Engineer: A phenylalanine on one of the target's strands sits in the middle of this site, with greasy side chains beside it and charged ones around the edge. The target is bacterial MoaD, a molybdenum cofactor biosynthesis protein, and its sequence is: MEIKVRLFATLREGRGKELMISLDDHPTTQMIIDQLNIKKEDVAILLINGRDGALDRVLEKTDVVSLFPPVGGG

The starting design, our first template, is a helical minibinder of 79 residues: SQEEVDEAVIKEARIALIIAKIAKQEPDEDILEILRELYERFKKLAKKVKNKKLKKLARKLSKYIVKVYIEVKEELEEQ

A model of the two together, with the target as the first chain:
């Protein structure tokens, strides 16, 4: 099953803006960030189809995952 | 239910503020689409919510999202 993943800001470094990630049955965003070598603490916002999602939600082939990193408070 | 609408306003407000901050720091075309979607959701939420404080918040965030969208779009056009 392939899942579309959109990365933003510093998460794009070395990875690109948009990826298709191949996963086994019952894929989750946790599996996606593991495969991309992205740490959980480096994801401030997780959107699934434009809405707030959970790392352990089982994804479907039509889902689009968007990942945003923490930003400096400054 | 009204409880669900109230919760949606609060949750989406947090998301909107974080995404707006990222958009201003790292302008790109993909985040403009996300800002547009947030704006449309806040317009719908502002119509549904009955709590006066949350309705005011939804309207305020809707205007803020438009301001950020325009700023980011202008930045991208100048590049």
């Amino acid at each position: 099953m392939e899942i579309k993943v959109r990365l933003f800001a510093t998460l794009r470094e070395g990875r690109g803006k948009e990826l298709m990630i191949s996963l086994d049955d019952h894929p989750t965003t946790q599996m996606i960030i593991d495969q991309l070598n992205i740490k959980k603490e480096d994801v401030a916002i997780l959107l699934i189809n434009g809405r707030d999602g959970a790392l352990d939600r089982v994804l479907e082939k039509t889902d689009v995952v968007s990942l945003f990193p923490p930003v400096g408070g400054g | 239910s009204q409880e669900e609408v109230d919760e949606a306003v609060i949750k989406e407000a947090r998301i909107a503020l974080i995404i707006a901050k990222i958009a201003k720091q790292e302008p790109d075309e993909d985040i403009l689409e996300i800002l547009r979607e947030l704006y449309e959701r806040f317009k719908k939420l502002a119509k549904k919510v009955k709590n006066k404080k949350l309705k005011k918040l939804a309207r305020k965030l809707s205007k803020y999202i438009v301001k950020v969208y325009i700023e980011v779009k202008e930045e991208l056009e100048e590049q």

Analyst: That residue is the target's Phe68, and the binder's first two helices lie across it. Every structure and outcome here is computed, and none is measured.

Engineer: Would Lys11Val, in the first helix, make the binder better?

Analyst: Probably not; predicted binding looks unchanged. Lys11 rests against the target's Asp52 and forms a salt bridge with it. Valine keeps the touch without the charge, which suggests the bridge contributes little. The template keeps lysine.

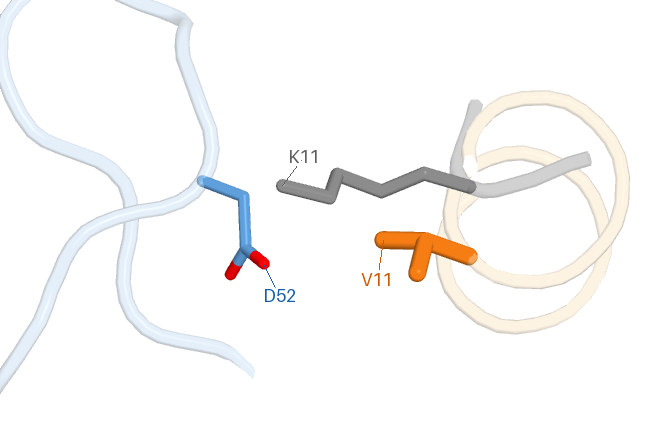
Lys11Val beside the target's Asp52, with the old side chain gray, the new one orange and target residues blue. Each close-up shows one of several predicted models, with close polar atoms joined by dashes; the description keeps to bonds found in a majority of the models.

Engineer: Is binding impaired by Ile15Asn, one turn further along?

Analyst: Not at all; it's predicted to be enhanced. Ile15 lies against the target's Ile45 and Asp52. Asparagine still meets Ile45 and now hydrogen-bonds to Asp52, and an amide is plausibly a better neighbor for a carboxylate than a hydrocarbon is. The binder's Arg41 also stops crowding the like-charged Arg51 of the target. This mutant becomes the template.

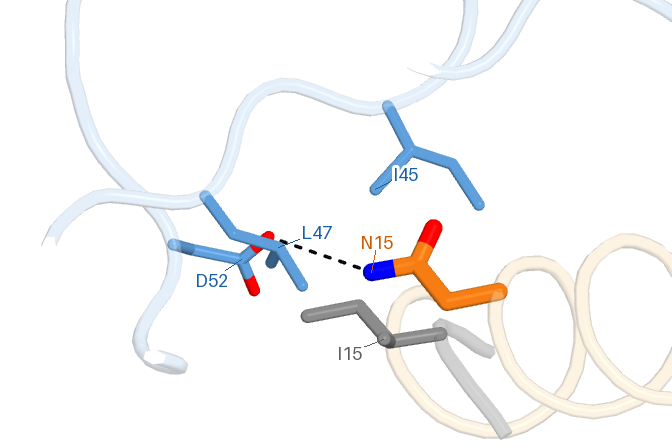
Ile15Asn with the target's Ile45, Leu47 and Asp52.

Engineer: Does the Ile19Val mutant, also in the first helix, lose affinity for the target?

Analyst: Yes, the prediction is that affinity is lost. Ile19 spans the target's Ile45 and Phe68, while the shorter valine reaches only Phe68. Elsewhere, the binder's Lys21 leaves Val71, its Glu33 loses a salt bridge to Arg6, and its Arg41 loses a hydrogen bond to the Gly50 backbone. The cost may lie in those wider changes as much as in the missing methyl group. Isoleucine stays.

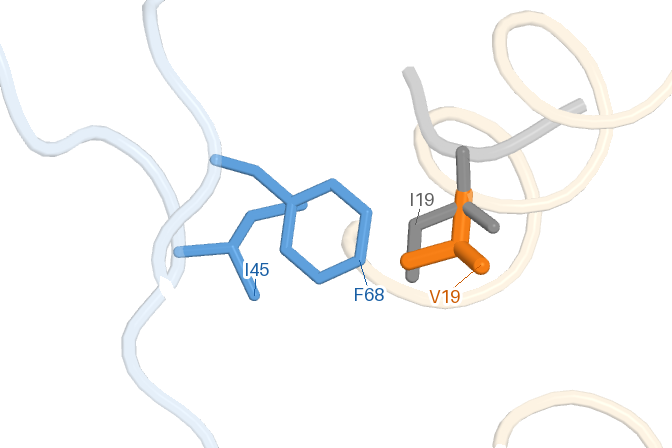
Ile19Val with the target's Ile45 and Phe68.

Engineer: How would you classify Asp28Tyr, in the loop between the first two helices: enhancing, neutral or detrimental?

Analyst: Detrimental, as modelled. Asp28 forms a salt bridge with the target's Arg12, which a bulky, uncharged tyrosine cannot do. That may be the cause, but the mutant cannot be placed on the target reliably, so its contacts are unknown. We keep aspartate.

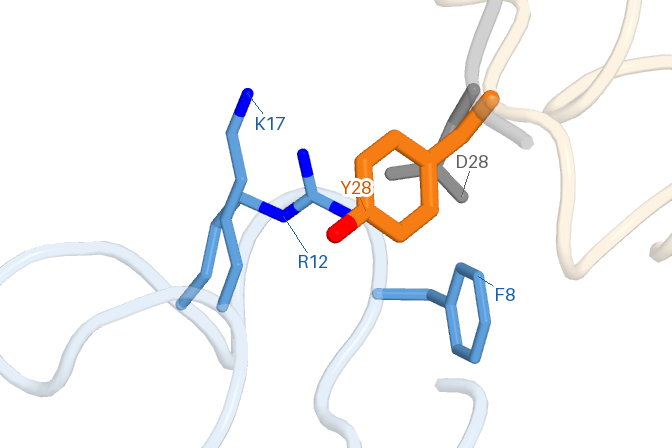
Asp28Tyr with the target's Phe8, Arg12 and Lys17.

Engineer: Would Ile22Phe, late in the first helix, improve the binder?

Analyst: Probably not; predicted binding looks worse. Ile22 sits against the target's Ala9, Phe68 and Val71. The ring keeps those neighbors and adds Pro69, so the contacts don't explain the decline. Touching more of the target is no guarantee of a gain, and this template retains isoleucine.

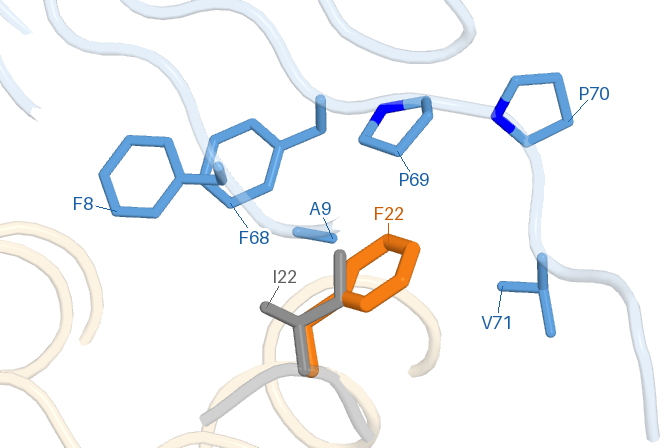
Ile22Phe with the target's Phe8, Ala9, Phe68, Pro69, Pro70 and Val71.

Engineer: Does Asp30Asn, early in the second helix, impair binding?

Analyst: No, it's predicted to be preserved. Asp30 lies against the target's Arg6 and Phe8, pairing with the arginine but sitting near the negative Glu18. Asparagine keeps the packing and removes both the attraction and the repulsion, which may roughly cancel. The template is unchanged.

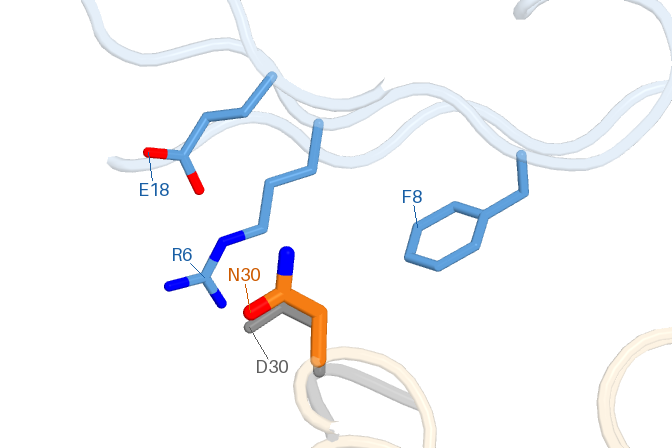
Asp30Asn with the target's Arg6, Phe8 and Glu18.

Engineer: Does the Ile34Val mutant, a turn further down that helix, lose affinity?

Analyst: No, it gains a great deal of predicted affinity. Ile34 meets the target's Phe8 and Phe68, and valine, though smaller, touches Arg6 as well. The binder's Glu37 now forms a salt bridge with Arg6 and rests on Asn49, and its Glu12 reaches Asp52. In exchange, the binder's Lys21 leaves Val71, Glu33 gives up its bridge to Arg6, and Arg41 loses its bond to Gly50. My inference is that less bulk lets the helix settle more snugly on the strands. This is the new template.

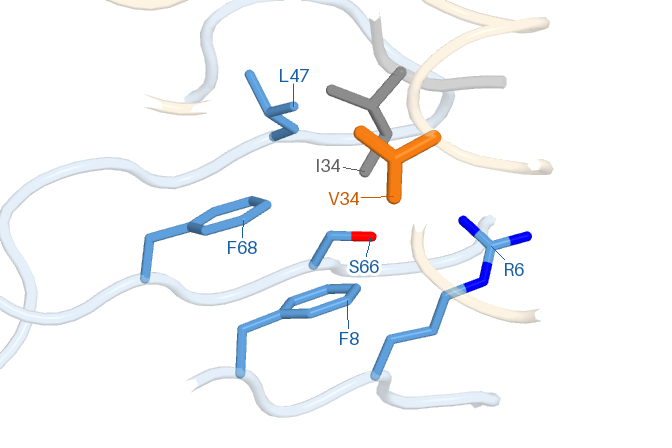
Ile34Val with the target's Arg6, Phe8, Leu47, Ser66 and Phe68.

Engineer: Is the reversal Asn15Ile enhancing, neutral or detrimental?

Analyst: Strongly detrimental, by prediction. In this template Asn15 touches only the target's Ile45, while isoleucine also presses on Asp52. The binder's Lys21, Glu26 and Ile31 pick up contacts, but its Val34 leaves Arg6 and its Glu12 leaves Asp52. Asparagine is favored even without its earlier hydrogen bond, so the drawback may be a greasy group beside the target's carboxylate. Asn15 stays.

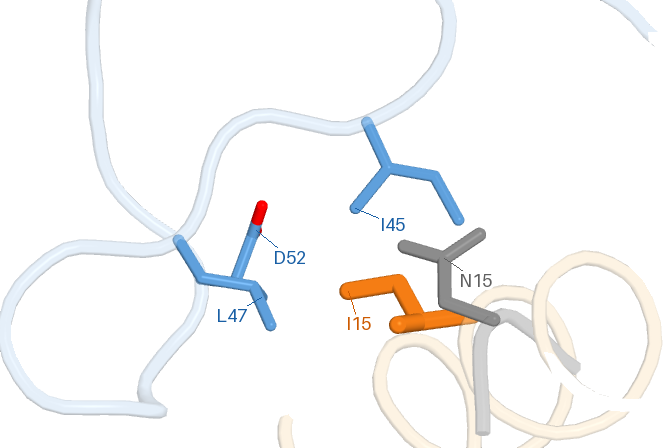
Asn15Ile with the target's Ile45, Leu47 and Asp52.

Engineer: Would Glu33Gln, in the second helix, make the binder better?

Analyst: Probably not; computed binding looks far worse. Glu33 only grazes the target's Arg6, and glutamine has no lasting contact, so the local change hardly explains such a drop. The binder's Val34 also loses Arg6, its Glu37 loses a hydrogen bond to the Gly50 backbone, and its Glu12 no longer sits close to Asp52's charge. The helix may be seated less well in this background. We don't adopt it.

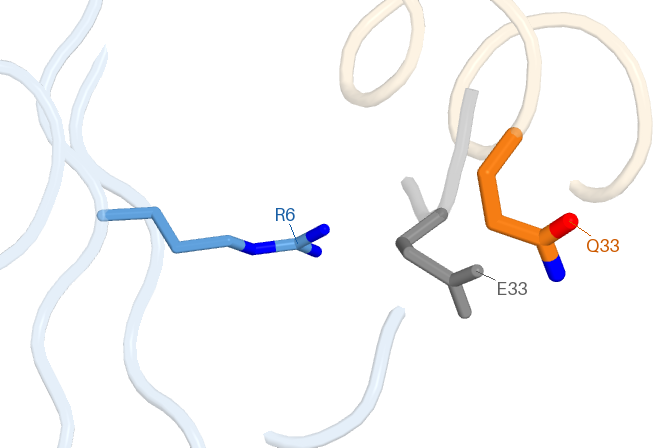
Glu33Gln with the target's Arg6.

Engineer: Is binding impaired by Glu26Ile, in the loop after the first helix?

Analyst: Yes, the prediction has it impaired. Glu26 brushes the target's Ala9 and Arg12, whereas isoleucine holds on to neither. An acid near that arginine may help even without a firm salt bridge, and a hydrocarbon offers no such attraction. Glutamate stays.

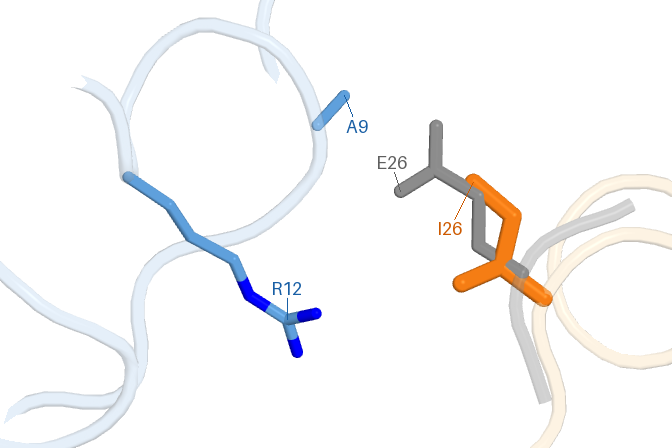
Glu26Ile with the target's Ala9 and Arg12.

Engineer: Does the Asp30Ser mutant lose affinity?

Analyst: No, it's expected to gain affinity. In this template Asp30 lies against the target's Arg6 and Phe8 with no salt bridge, still close to Glu18. Serine gives up Arg6, keeps Phe8, and both touches and hydrogen-bonds to Glu18. Since asparagine removed the charge earlier without benefit, the small hydroxyl donor may be what helps. This mutant becomes the template.

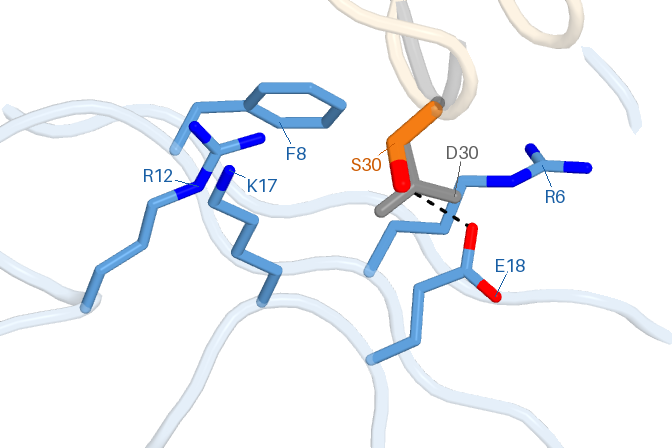
Asp30Ser with the target's Arg6, Phe8, Arg12, Lys17 and Glu18.

Engineer: How would you classify Asn15Gln, Ile18Leu and Ile19Gln in the first helix, together with Glu37Arg in the second?

Analyst: Strongly detrimental in the prediction. The template's Asn15, Ile18 and Ile19 cover the target's Ile45, with Ile19 also on Phe68, and its Glu37 engages Arg6, Asn49 and Gly50. The mutant has no dependable placement, so I can't describe new contacts. A polar group on the greasy patch and a positive charge near Arg6 are both plausible problems, but no single mutation can be blamed. None is kept.

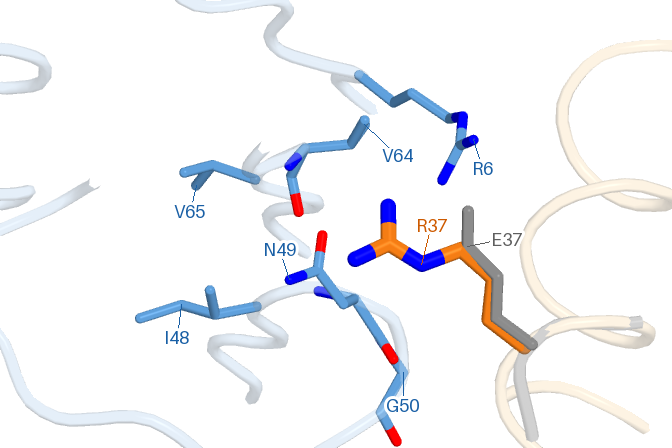
Glu37Arg, with the mutant laid onto the earlier design's pose, beside the target's Arg6, Ile48, Asn49, Gly50, Val64 and Val65.

Engineer: Would Ile19Val make the current template better?

Analyst: Probably not; modelled binding looks unchanged. Valine again keeps the target's Phe68 and lets go of Ile45, but this time the losses elsewhere don't accompany it. The extra reach of isoleucine seems to matter only in some backgrounds. The template still carries Ile19.

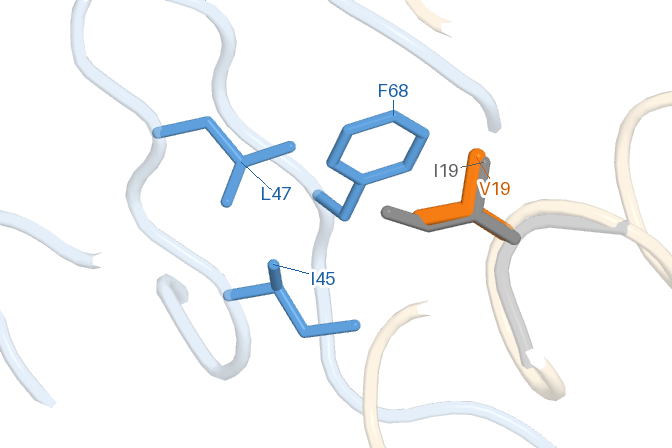
Ile19Val with the target's Ile45, Leu47 and Phe68.

Engineer: Is binding impaired by combining Ile22Phe with Ile31Met, Glu33Gln and Arg36Lys in the second helix?

Analyst: Not at all; it's computed to be enhanced. Ile22 here touches only the target's Phe68, while phenylalanine extends over Ala9, Pro69 and Val71 too. Met31 rests on Phe8 as isoleucine did, position 33 grazes Arg6 either way, and position 36 has no lasting contact with either side chain. The binder's Glu26 also gains a salt bridge to Arg12. Ile22Phe and Glu33Gln each did harm alone in earlier templates, so context evidently matters and no one mutation gets the credit. All four enter the template.

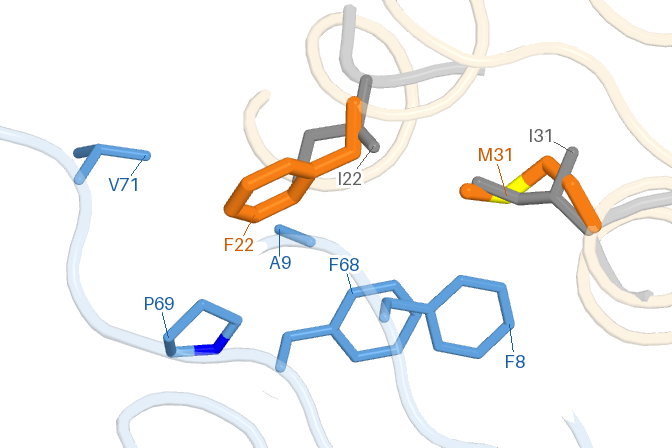
Ile22Phe and Ile31Met with the target's Phe8, Ala9, Phe68, Pro69 and Val71.

Engineer: Does a mutant with Glu12Thr, Asn15Asp, Glu37Arg and Arg41Lys lose affinity?

Analyst: Yes, much of the predicted affinity is lost. The binder shifts on the target. Thr12 drops glutamate's contact with the target's Asp52, while Asp15 stays on Ile45. Arg37 gives up glutamate's links to Arg6 and Gly50, hydrogen-bonds to the Asn49 backbone and lands against the positive Arg51. Lys41 trades arginine's contact with Arg51 for a salt bridge to Asp52.

Elsewhere, the binder's Asp28 switches from Arg12 to Arg6, its Lys11 leaves Asp52 and its Ser30 leaves Phe8, although Ile18 gains Val71 and Val34 gains Leu47. The charge reversal at 37 is a suspect, but it is never tested alone. The template stands.

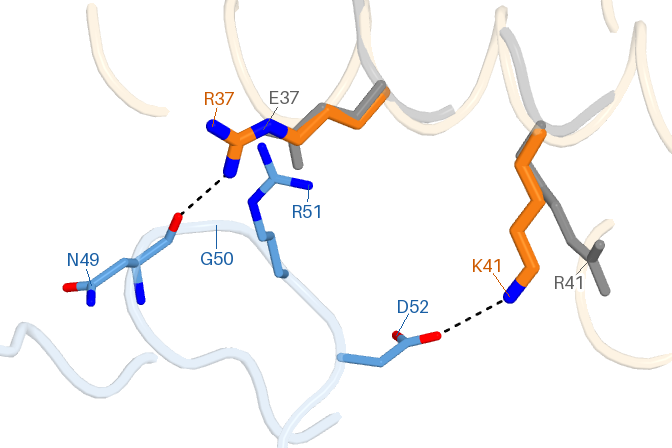
Glu37Arg and Arg41Lys, with the old binder laid onto the new pose, beside the target's Asn49, Gly50, Arg51 and Asp52.

Engineer: Is Glu75Ala, in the third helix, enhancing, neutral or detrimental?

Analyst: Neutral, as predicted. Neither side chain makes a lasting contact with the target, so there is little for the interface to gain or lose. Glutamate stays.

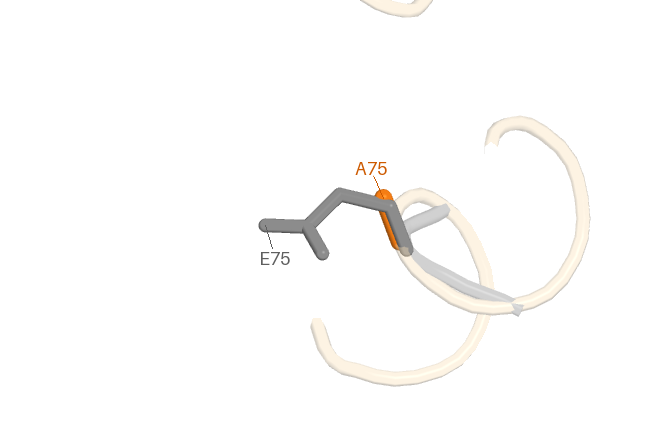
Glu75Ala, with no target residue close enough to be drawn.

Engineer: Which design comes out best overall?

Analyst: The template carrying Ile15Asn, Ile22Phe, Asp30Ser, Ile31Met, Glu33Gln, Ile34Val and Arg36Lys. It is predicted to bind far better than the start, and its modelled interface is confident. Its sequence is: SQEEVDEAVIKEARNALIIAKFAKQEPDESMLQVLKELYERFKKLAKKVKNKKLKKLARKLSKYIVKVYIEVKEELEEQ

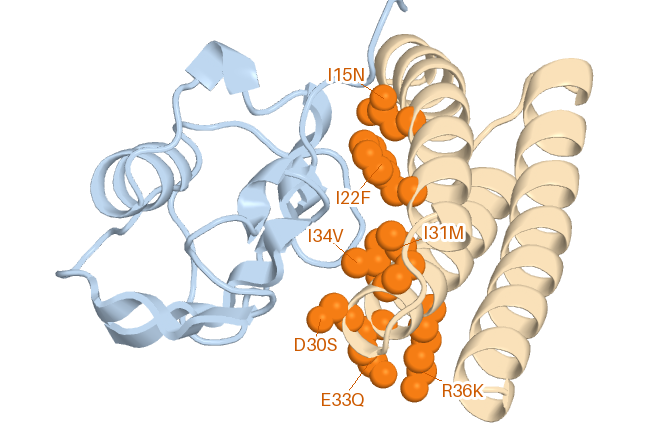
The whole final complex, with the target pale blue, the binder pale orange and the side chains that differ from the start as orange spheres.

Engineer: So what does this target want from a binder?

Analyst: The predictions favor a nonpolar center with carefully sized side chains. The binder's Ile18, Ile19, Phe22, Met31 and Val34 cover the target's Phe8, Ile45, Leu47 and Phe68. Valine is much preferred to isoleucine at 34, and isoleucine is the safer choice at 19. The ring at 22 is supported only alongside its companion mutations.

Around that center they favor small polar groups: asparagine at 15, near the target's Ile45 and Asp52, and serine at 30, facing Glu18. Acids at 26 and 28 suit the target's Arg12, and Glu37 pairs with its Arg6. The predictions argue against isoleucine at 15, against replacing the loop acids with hydrophobic residues and, less certainly, against arginine at 37. They also caution against assuming that a mutation behaves alike in every template.